# Substitutions in a nanobody against a response regulatory domain

The target is a response regulatory domain-containing protein from the Cyanobacteriota/Melainabacteria group.

Target sequence: MAKKILIIEDYPATSKMIADILELEGFEAVIEPDGITGLKKAAEEKPDLILLDIMLPGMDGLEVCTALKTDPRTKTIPIIILSVKASNEEIKAGLDCGAEDYITKPFEPLQLIEAVKKYLI

Starting nanobody, numbered sequentially along the chain: QVQLQESGGGLVQAGGSLRLSCAASGSIFRFDFMGWYRQAPGKQRELVAVIWIGGALYADSVKGRFTISRDNAKNTVYLQMDSLRPEDTAVYYCNAERIGPPRGNYWGQGTQVTVSS

In silico complex, binder last:
């Protein structure tokens, strides 16, 4: 069975590009454009990995990350943060919320694929 | 026949407080998510707060002023609203969702909150 990856990203062009990259590598991609629907979809679909853009409109994406890691239904799902925020402090905050990895935008397709495969073997 | 009944809305001066309640009836199951949304005149409905087993999340606009809580025994969700501002004026809707069988997403009819300056 194909591994299922949930993409929480509000910008359609970015989420489509990420989904296309992942599908070419044989993964199933599910896109959710906001943090609350993404949180509910993670509990419902139980994906094998979550890609989370913390730059979410109207709410703190790090809180979404923390919430996913607190819920027994989703806390074991690996989370990779995608963000334009690239300072050492911002990266540390993302990892401290329980994310397994942090990828800064812009990123190369190979960088994304390698990070995803690292947590899905 | 799940029904959600909101209460506790009304008129309040800026800086004041209100507590909203929403009781669910007609259900023998607990909901996975319960929450509050609001809609001001001429605007789209927006999230205020949601609560579930993993915790609570708040819209940035209400963080630090509003507190969501839940009484599972009564199948009821609450919204404590402190330090109210005129911009909080809206109809507040209760929402409850179950993601397991039976799947369902339910809404109350809304309660008006008006904050005068």
């Amino acid at each position: 069975m194909a591994k299922k990856i949930l993409i929480i990203e509000d910008y359609p062009a970015t989420s489509k590009m990420i989904a296309d990259i992942l599908e070419l590598e044989g993964f199933e991609a599910v896109i959710e454009p906001d943090g609350i629907t993404g949180l509910k979809k993670a509990a419902e679909e139980k994906p094998d990995l979550i890609l989370l853009d913390i730059m979410l409109p109207g709410m703190d994406g790090l809180e979404v990350c923390t919430a996913l890691k607190t819920d027994p239904r989703t806390k074991t799902i690996p989370i990779i943060i995608l963000s334009v925020k690239a300072s050492n402090e911002e990266i540390k905050a993302g990892l401290d919320c329980g994310a397994e990895d942090y990828i800064t935008k812009p990123f190369e397709p190979l960088q994304l694929i390698e990070a995803v495969k690292k947590y899905l073997i | 026949q799940v029904q959600l009944q909101e209460s506790g809305g009304g008129l309040v001066q800026a800086g004041g407080s209100l507590r909203l309640s929403c009781a669910a009836s007609g259900s023998i199951f607990r909901f996975d998510f319960m929450g509050w949304y609001r809609q001001a005149p001429g605007k789209q409905r927006e999230l205020v707060a949601v609560i579930w087993i993993g915790g609570a999340l708040y819209a940035d606009s209400v963080k630090g002023r509003f507190t969501i809580s839940r009484d599972n025994a009564k199948n009821t969700v609450y919204l404590q609203m402190d330090s109210l501002r005129p911009e909080d004026t809206a109809v507040y809707y209760c929402n409850a969702e179950r993601i397991g069988p039976p799947r369902g997403n339910y809404w109350g009819q809304g309660t008006q909150v008006t904050v005068s300056s």

All structures and effects on binding described here are computed predictions, which only experiments could confirm.

## The CDR loops around target Leu39 and Lys40

How does F33L, in the binder's CDR1, compare with the starting design?

Prediction: The mutant ranks worse. In the parent, binder Phe33 rests against target Leu39 and Lys40, whereas the mutant cannot be placed reliably on the target. Leucine is also hydrophobic, so the size or flat shape of the ring probably matters. The starting design remains the parent.

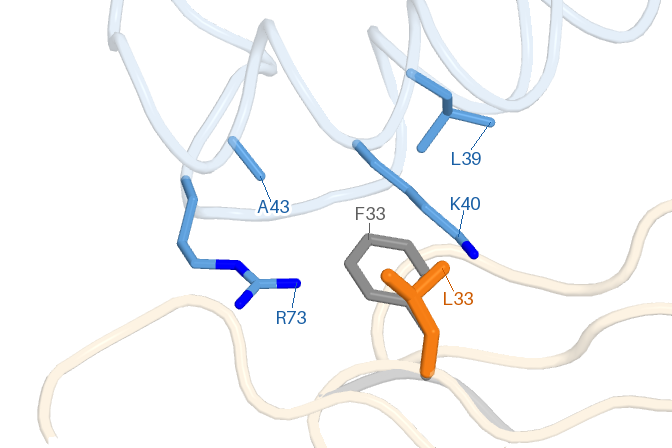
F33L is laid onto the parent's pose near target Leu39 and Lys40, with the old side chain gray, the new one orange and target residues blue. Each close-up shows one of several predicted models, with close polar atoms joined by dashes; only those that persist from model to model count as bonds in the text.

What follows from F33D/I99T?

Prediction: This pair ranks worse and is dropped. Binder Phe33 gives up its ring for a carboxylate, while Ile99, which lies against target Ala43 and Glu44, becomes smaller and more polar. Lost nonpolar surface is a plausible cause, but there is no dependable structure, and neither substitution can be singled out.

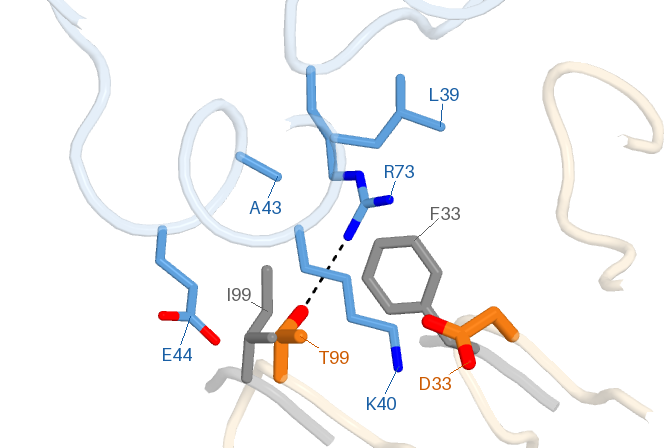
F33D/I99T is shown with target Leu39, Lys40, Ala43 and Glu44.

How does L57I/E97D fare?

Prediction: It ranks better and becomes the parent. Binder Leu57, in CDR2, contacts target Ile36, Leu39 and Glu63. Isoleucine, which branches closer to the backbone, keeps Ile36 and Glu63 and exchanges Leu39 for Met59 and Val64. In CDR3, the shorter Asp97 preserves the salt bridge to target Lys40 and also sits against that lysine. Either substitution may refine the fit while conserving the chemistry.

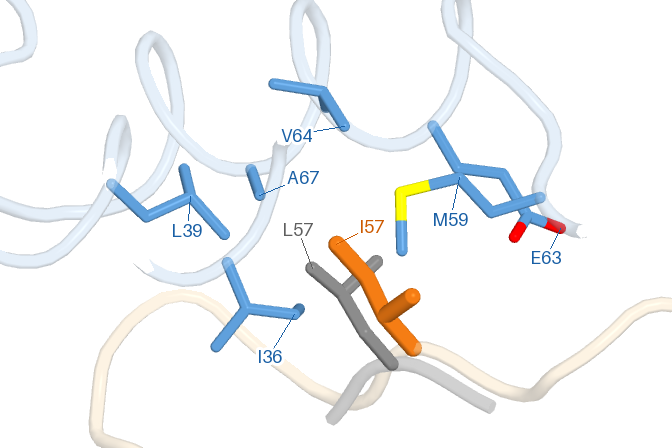
L57I is shown among target Ile36, Leu39, Met59, Glu63 and Val64.

What do the glutamines of F33Q/D97Q do?

Prediction: The mutant ranks far worse and is discarded. Glutamine offers neither the ring that binder Phe33 lays against target Leu39 and Lys40 nor the charge with which Asp97 pairs with that lysine. Both losses could contribute, though the modelled complex is too uncertain to show new contacts.

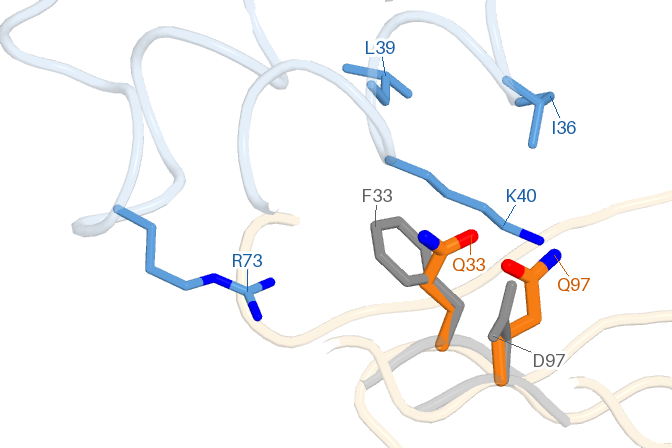
F33Q/D97Q is laid onto the parent's pose beside target Ile36, Leu39 and Lys40.

Where does F33W/Y58M stand?

Prediction: It ranks far worse than the parent, which is kept. No trustworthy binding arrangement emerges. Tryptophan is aromatic but may be too bulky for the place binder Phe33 occupies by target Leu39 and Lys40. Binder Tyr58 only grazes target Met59 and Glu63, although its replacement could matter too.

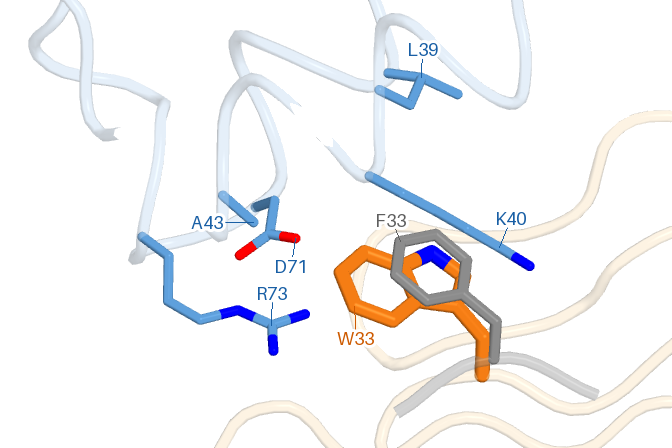
F33W is shown with target Leu39, Lys40, Ala43, Asp71 and Arg73.

## CDR3 and target Glu44

What is the effect of F33E/R103H?

Prediction: The pair ranks far worse and is not kept. Glutamate puts a charge where the binder's ring meets target Leu39, and histidine, shorter than arginine and mostly neutral, is unlikely to preserve binder Arg103's salt bridge to target Glu44. Without a reliable placement of the mutant, both explanations are inferences.

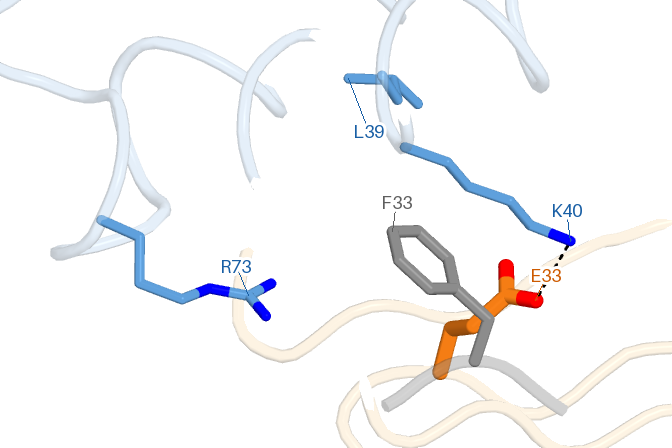
F33E is shown beside target Leu39, Lys40 and Arg73.

What about R103N on its own?

Prediction: It ranks about the same, and the parent keeps Arg103. The arginine's close contact and salt bridge with target Glu44 give way to a hydrogen bond from asparagine. A neutral polar partner seems sufficient here, which hints, without proving it, that F33E is the larger problem in the previous mutant.

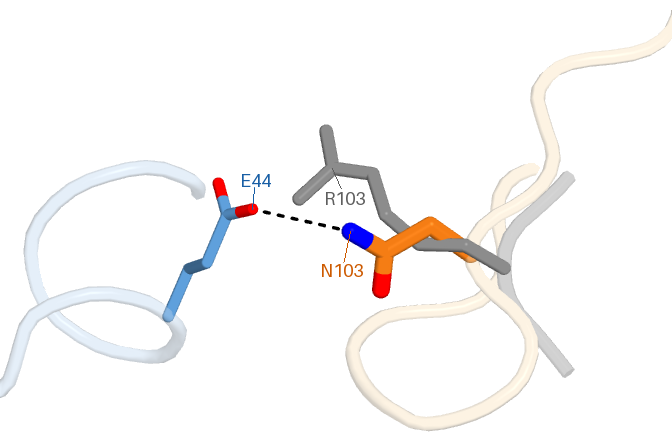
R103N is shown with target Glu44.

## CDR2, from target Asp71 to Gly58

How does W52F change the ranking?

Prediction: The mutant ranks better, and Phe52 is carried forward. Binder Trp52 contacts target Leu39 and Ala67 and hydrogen-bonds to Asp71. Phenylalanine touches the same residues without that bond, and binder Ile57 loses its contact with target Glu63. The smaller ring may fit more comfortably, but the contacts alone do not explain the gain.

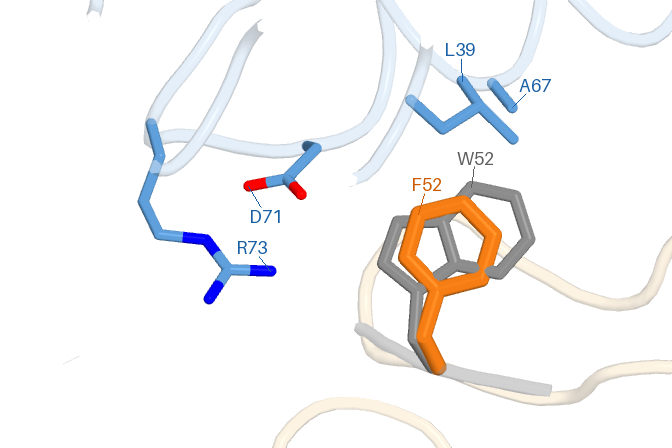
W52F is shown with target Leu39, Ala67 and Asp71.

What happens next door, with I53D?

Prediction: This mutant ranks better and takes over as parent. Binder Ile53 lies against target Asp71 and Pro72. Aspartate gives up that packing and brings its negative charge near that of target Asp71, which would ordinarily be unfavorable. The contacts do not account for the result.

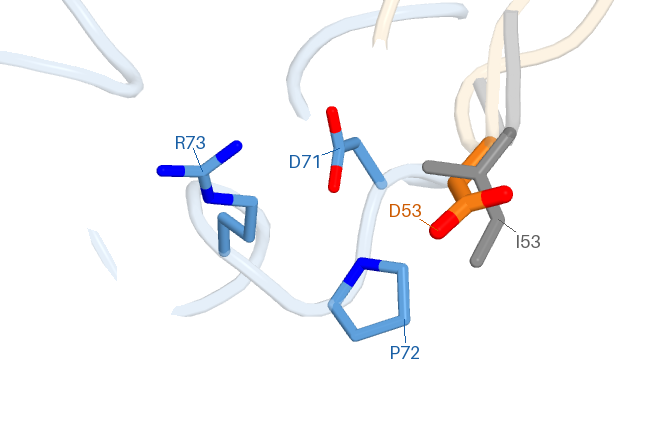
I53D is shown near target Asp71, Pro72 and Arg73.

How does D53T/N95I compare?

Prediction: It ranks far worse, so the parent stands. Threonine removes the like charge near target Asp71, while isoleucine replaces binder Asn95, which only brushes target Lys40. The complex cannot be modelled with confidence, and the old contacts offer little explanation. Either branched side chain might disturb the shape of its loop.

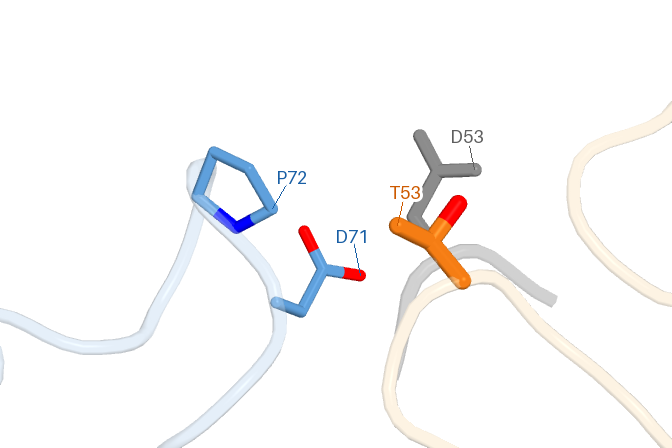
D53T is shown beside target Asp71 and Pro72.

What does a larger side chain do in A59L?

Prediction: The mutant ranks worse, and Ala59 stays. The binder's alanine scarcely reaches target Gly58, whereas leucine presses against it. Neighboring binder Asp60 makes a backbone hydrogen bond with that same glycine, so added bulk might strain a close approach, although no loss of the bond is seen.

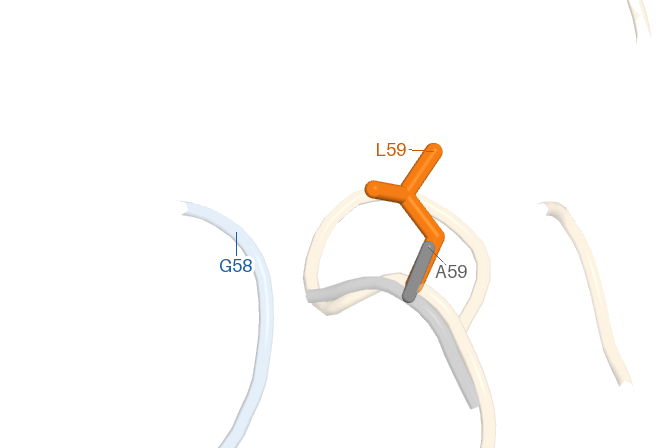
A59L is shown with target Gly58.

## Along the target helix from Ile36 to Glu44

What comes of A56T/I99L?

Prediction: The pair ranks better, and both substitutions join the parent. Binder position 56 makes no lasting target contact as alanine or threonine. At position 99, isoleucine touches target Glu44, while leucine lies against Lys40, whose long carbon chain can suit a nonpolar neighbor. Binder Val50 also loses contact with target Ile36. The shift toward Lys40 may help, but an indirect effect of Thr56 cannot be excluded.

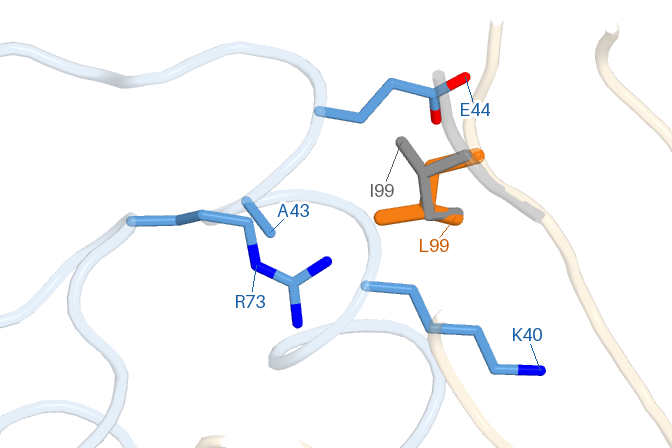
I99L is shown with target Lys40, Ala43 and Glu44.

How do the aromatic substitutions F33W/I57Y fare?

Prediction: Together they rank far worse and are set aside. Both enlarge binder side chains already in contact, Phe33 with target Leu39 and Lys40, and Ile57 with target Ile36 and, in this parent, Glu63. Crowding could explain why no credible complex is found. As before, tryptophan comes with another substitution, so its own effect is unknown.

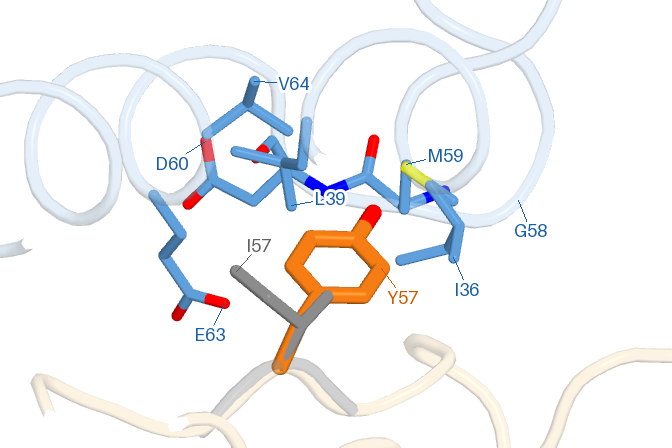
I57Y is laid onto the parent's pose among target Ile36, Leu39, Met59, Glu63 and Val64.

Where does F33I/D97W rank?

Prediction: It ranks far worse, leaving the parent unchanged. Binder Phe33 and Asp97 both meet target Lys40, and this mutant removes the ring of one and puts a large neutral group in place of the other's charge. Its position on the target is unresolved, but disruption around that lysine is a reasonable inference.

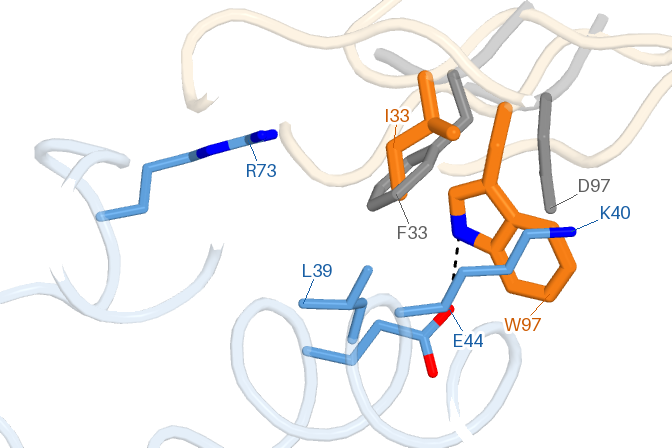
F33I/D97W is shown with target Leu39, Lys40 and Glu44.

## Around the target loop from Asp71 to Arg73

What does D32Y do in CDR1?

Prediction: The mutant ranks worse, and Asp32 is retained. The binder's aspartate forms a salt bridge with target Arg73. Tyrosine still touches that arginine, reaches target Ala43 and Asp71, and hydrogen-bonds to the latter. These additions apparently fail to offset the lost charge pair and the loss of binder Leu99's contact with target Lys40.

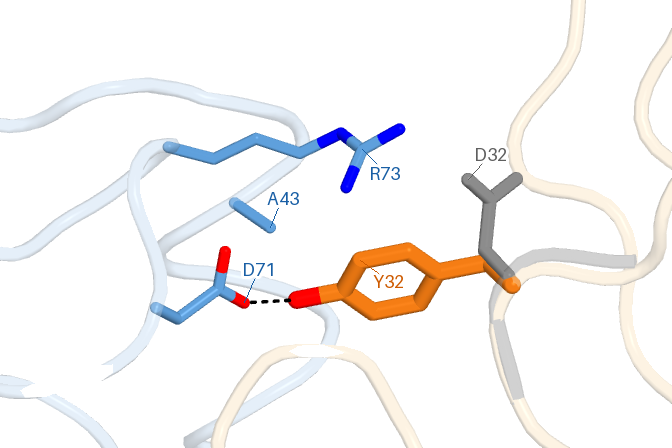
D32Y is shown with target Ala43, Asp71 and Arg73.

How does G54F/L99I compare with the parent?

Prediction: It ranks worse and is not adopted. Binder Gly54 only skims the target, whereas phenylalanine lies against target Thr70, Asp71 and Pro72. Binder Ile99 keeps the contact with target Lys40 and adds Ala43 and Glu44. Elsewhere, binder Val50 regains target Ile36, binder Asn95 hydrogen-bonds to target Lys40, and binder Asp53 is no longer close to the like charge of target Asp71. However, binder Phe52 loses target Leu39. That loss might outweigh the gains, though the roles of the two substitutions cannot be separated.

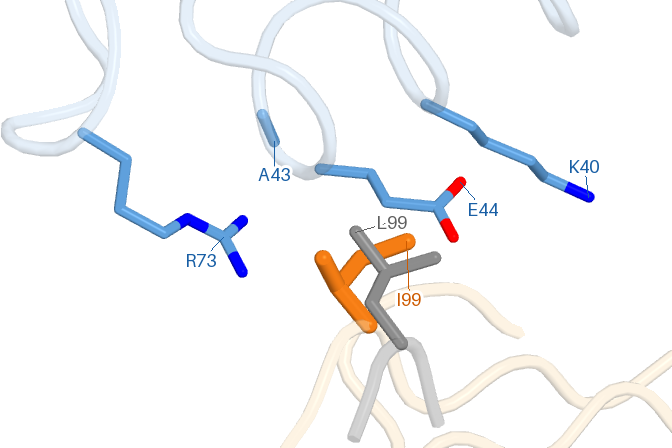
L99I is shown with target Lys40, Ala43 and Glu44.

## The whole interface

The best design carries W52F/I53D/A56T/L57I/E97D/I99L. It ranks far better than the starting nanobody, and its interface is predicted with confidence.

Final sequence: QVQLQESGGGLVQAGGSLRLSCAASGSIFRFDFMGWYRQAPGKQRELVAVIFDGGTIYADSVKGRFTISRDNAKNTVYLQMDSLRPEDTAVYYCNADRLGPPRGNYWGQGTQVTVSS

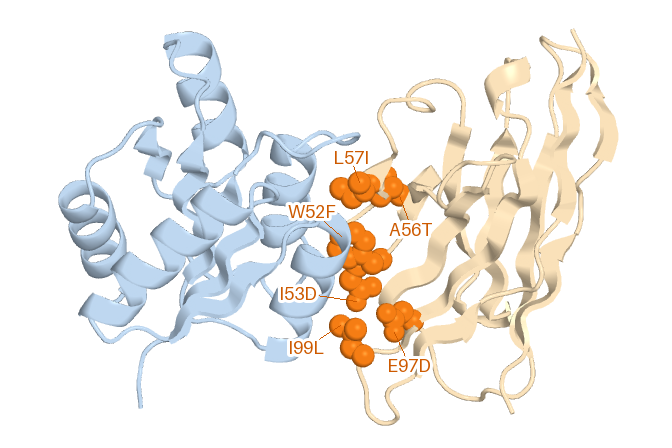
The final complex is shown with the target pale blue, the binder pale orange and the side chains that differ from the start as orange spheres.

The predictions favor a hydrophobic center of moderately sized side chains. Binder Phe33 covers target Leu39 and Lys40, binder Phe52 meets target Leu39 and Ala67, binder Leu47 and Ile57 share target Ile36, and binder Leu99 lies along target Lys40. The evidence for Ile57, Asp97, Thr56 and Leu99 comes only from paired substitutions.

Around this center, the favored design mostly matches charges: binder Asp32 with target Arg73, binder Asp97 with target Lys40, and binder Arg103 with target Glu44, where asparagine serves about as well. Binder Asp53 is the unexplained exception, preferred to isoleucine despite a nearby like charge. In the framework, binder Asp60 hydrogen-bonds to the backbone of target Gly58 and Met59, and binder Lys63 pairs with target Glu63, though neither is tested by substitution.

The predictions argue against replacing binder Phe33, since every mutant that does so ranks worse or far worse. They also disfavor leucine at binder position 59, tyrosine at 32, and the pairs that remove the charge at 97 or put a ring at 54 or 57. On this target, they favor fit and suitable chemistry over simply adding contacts.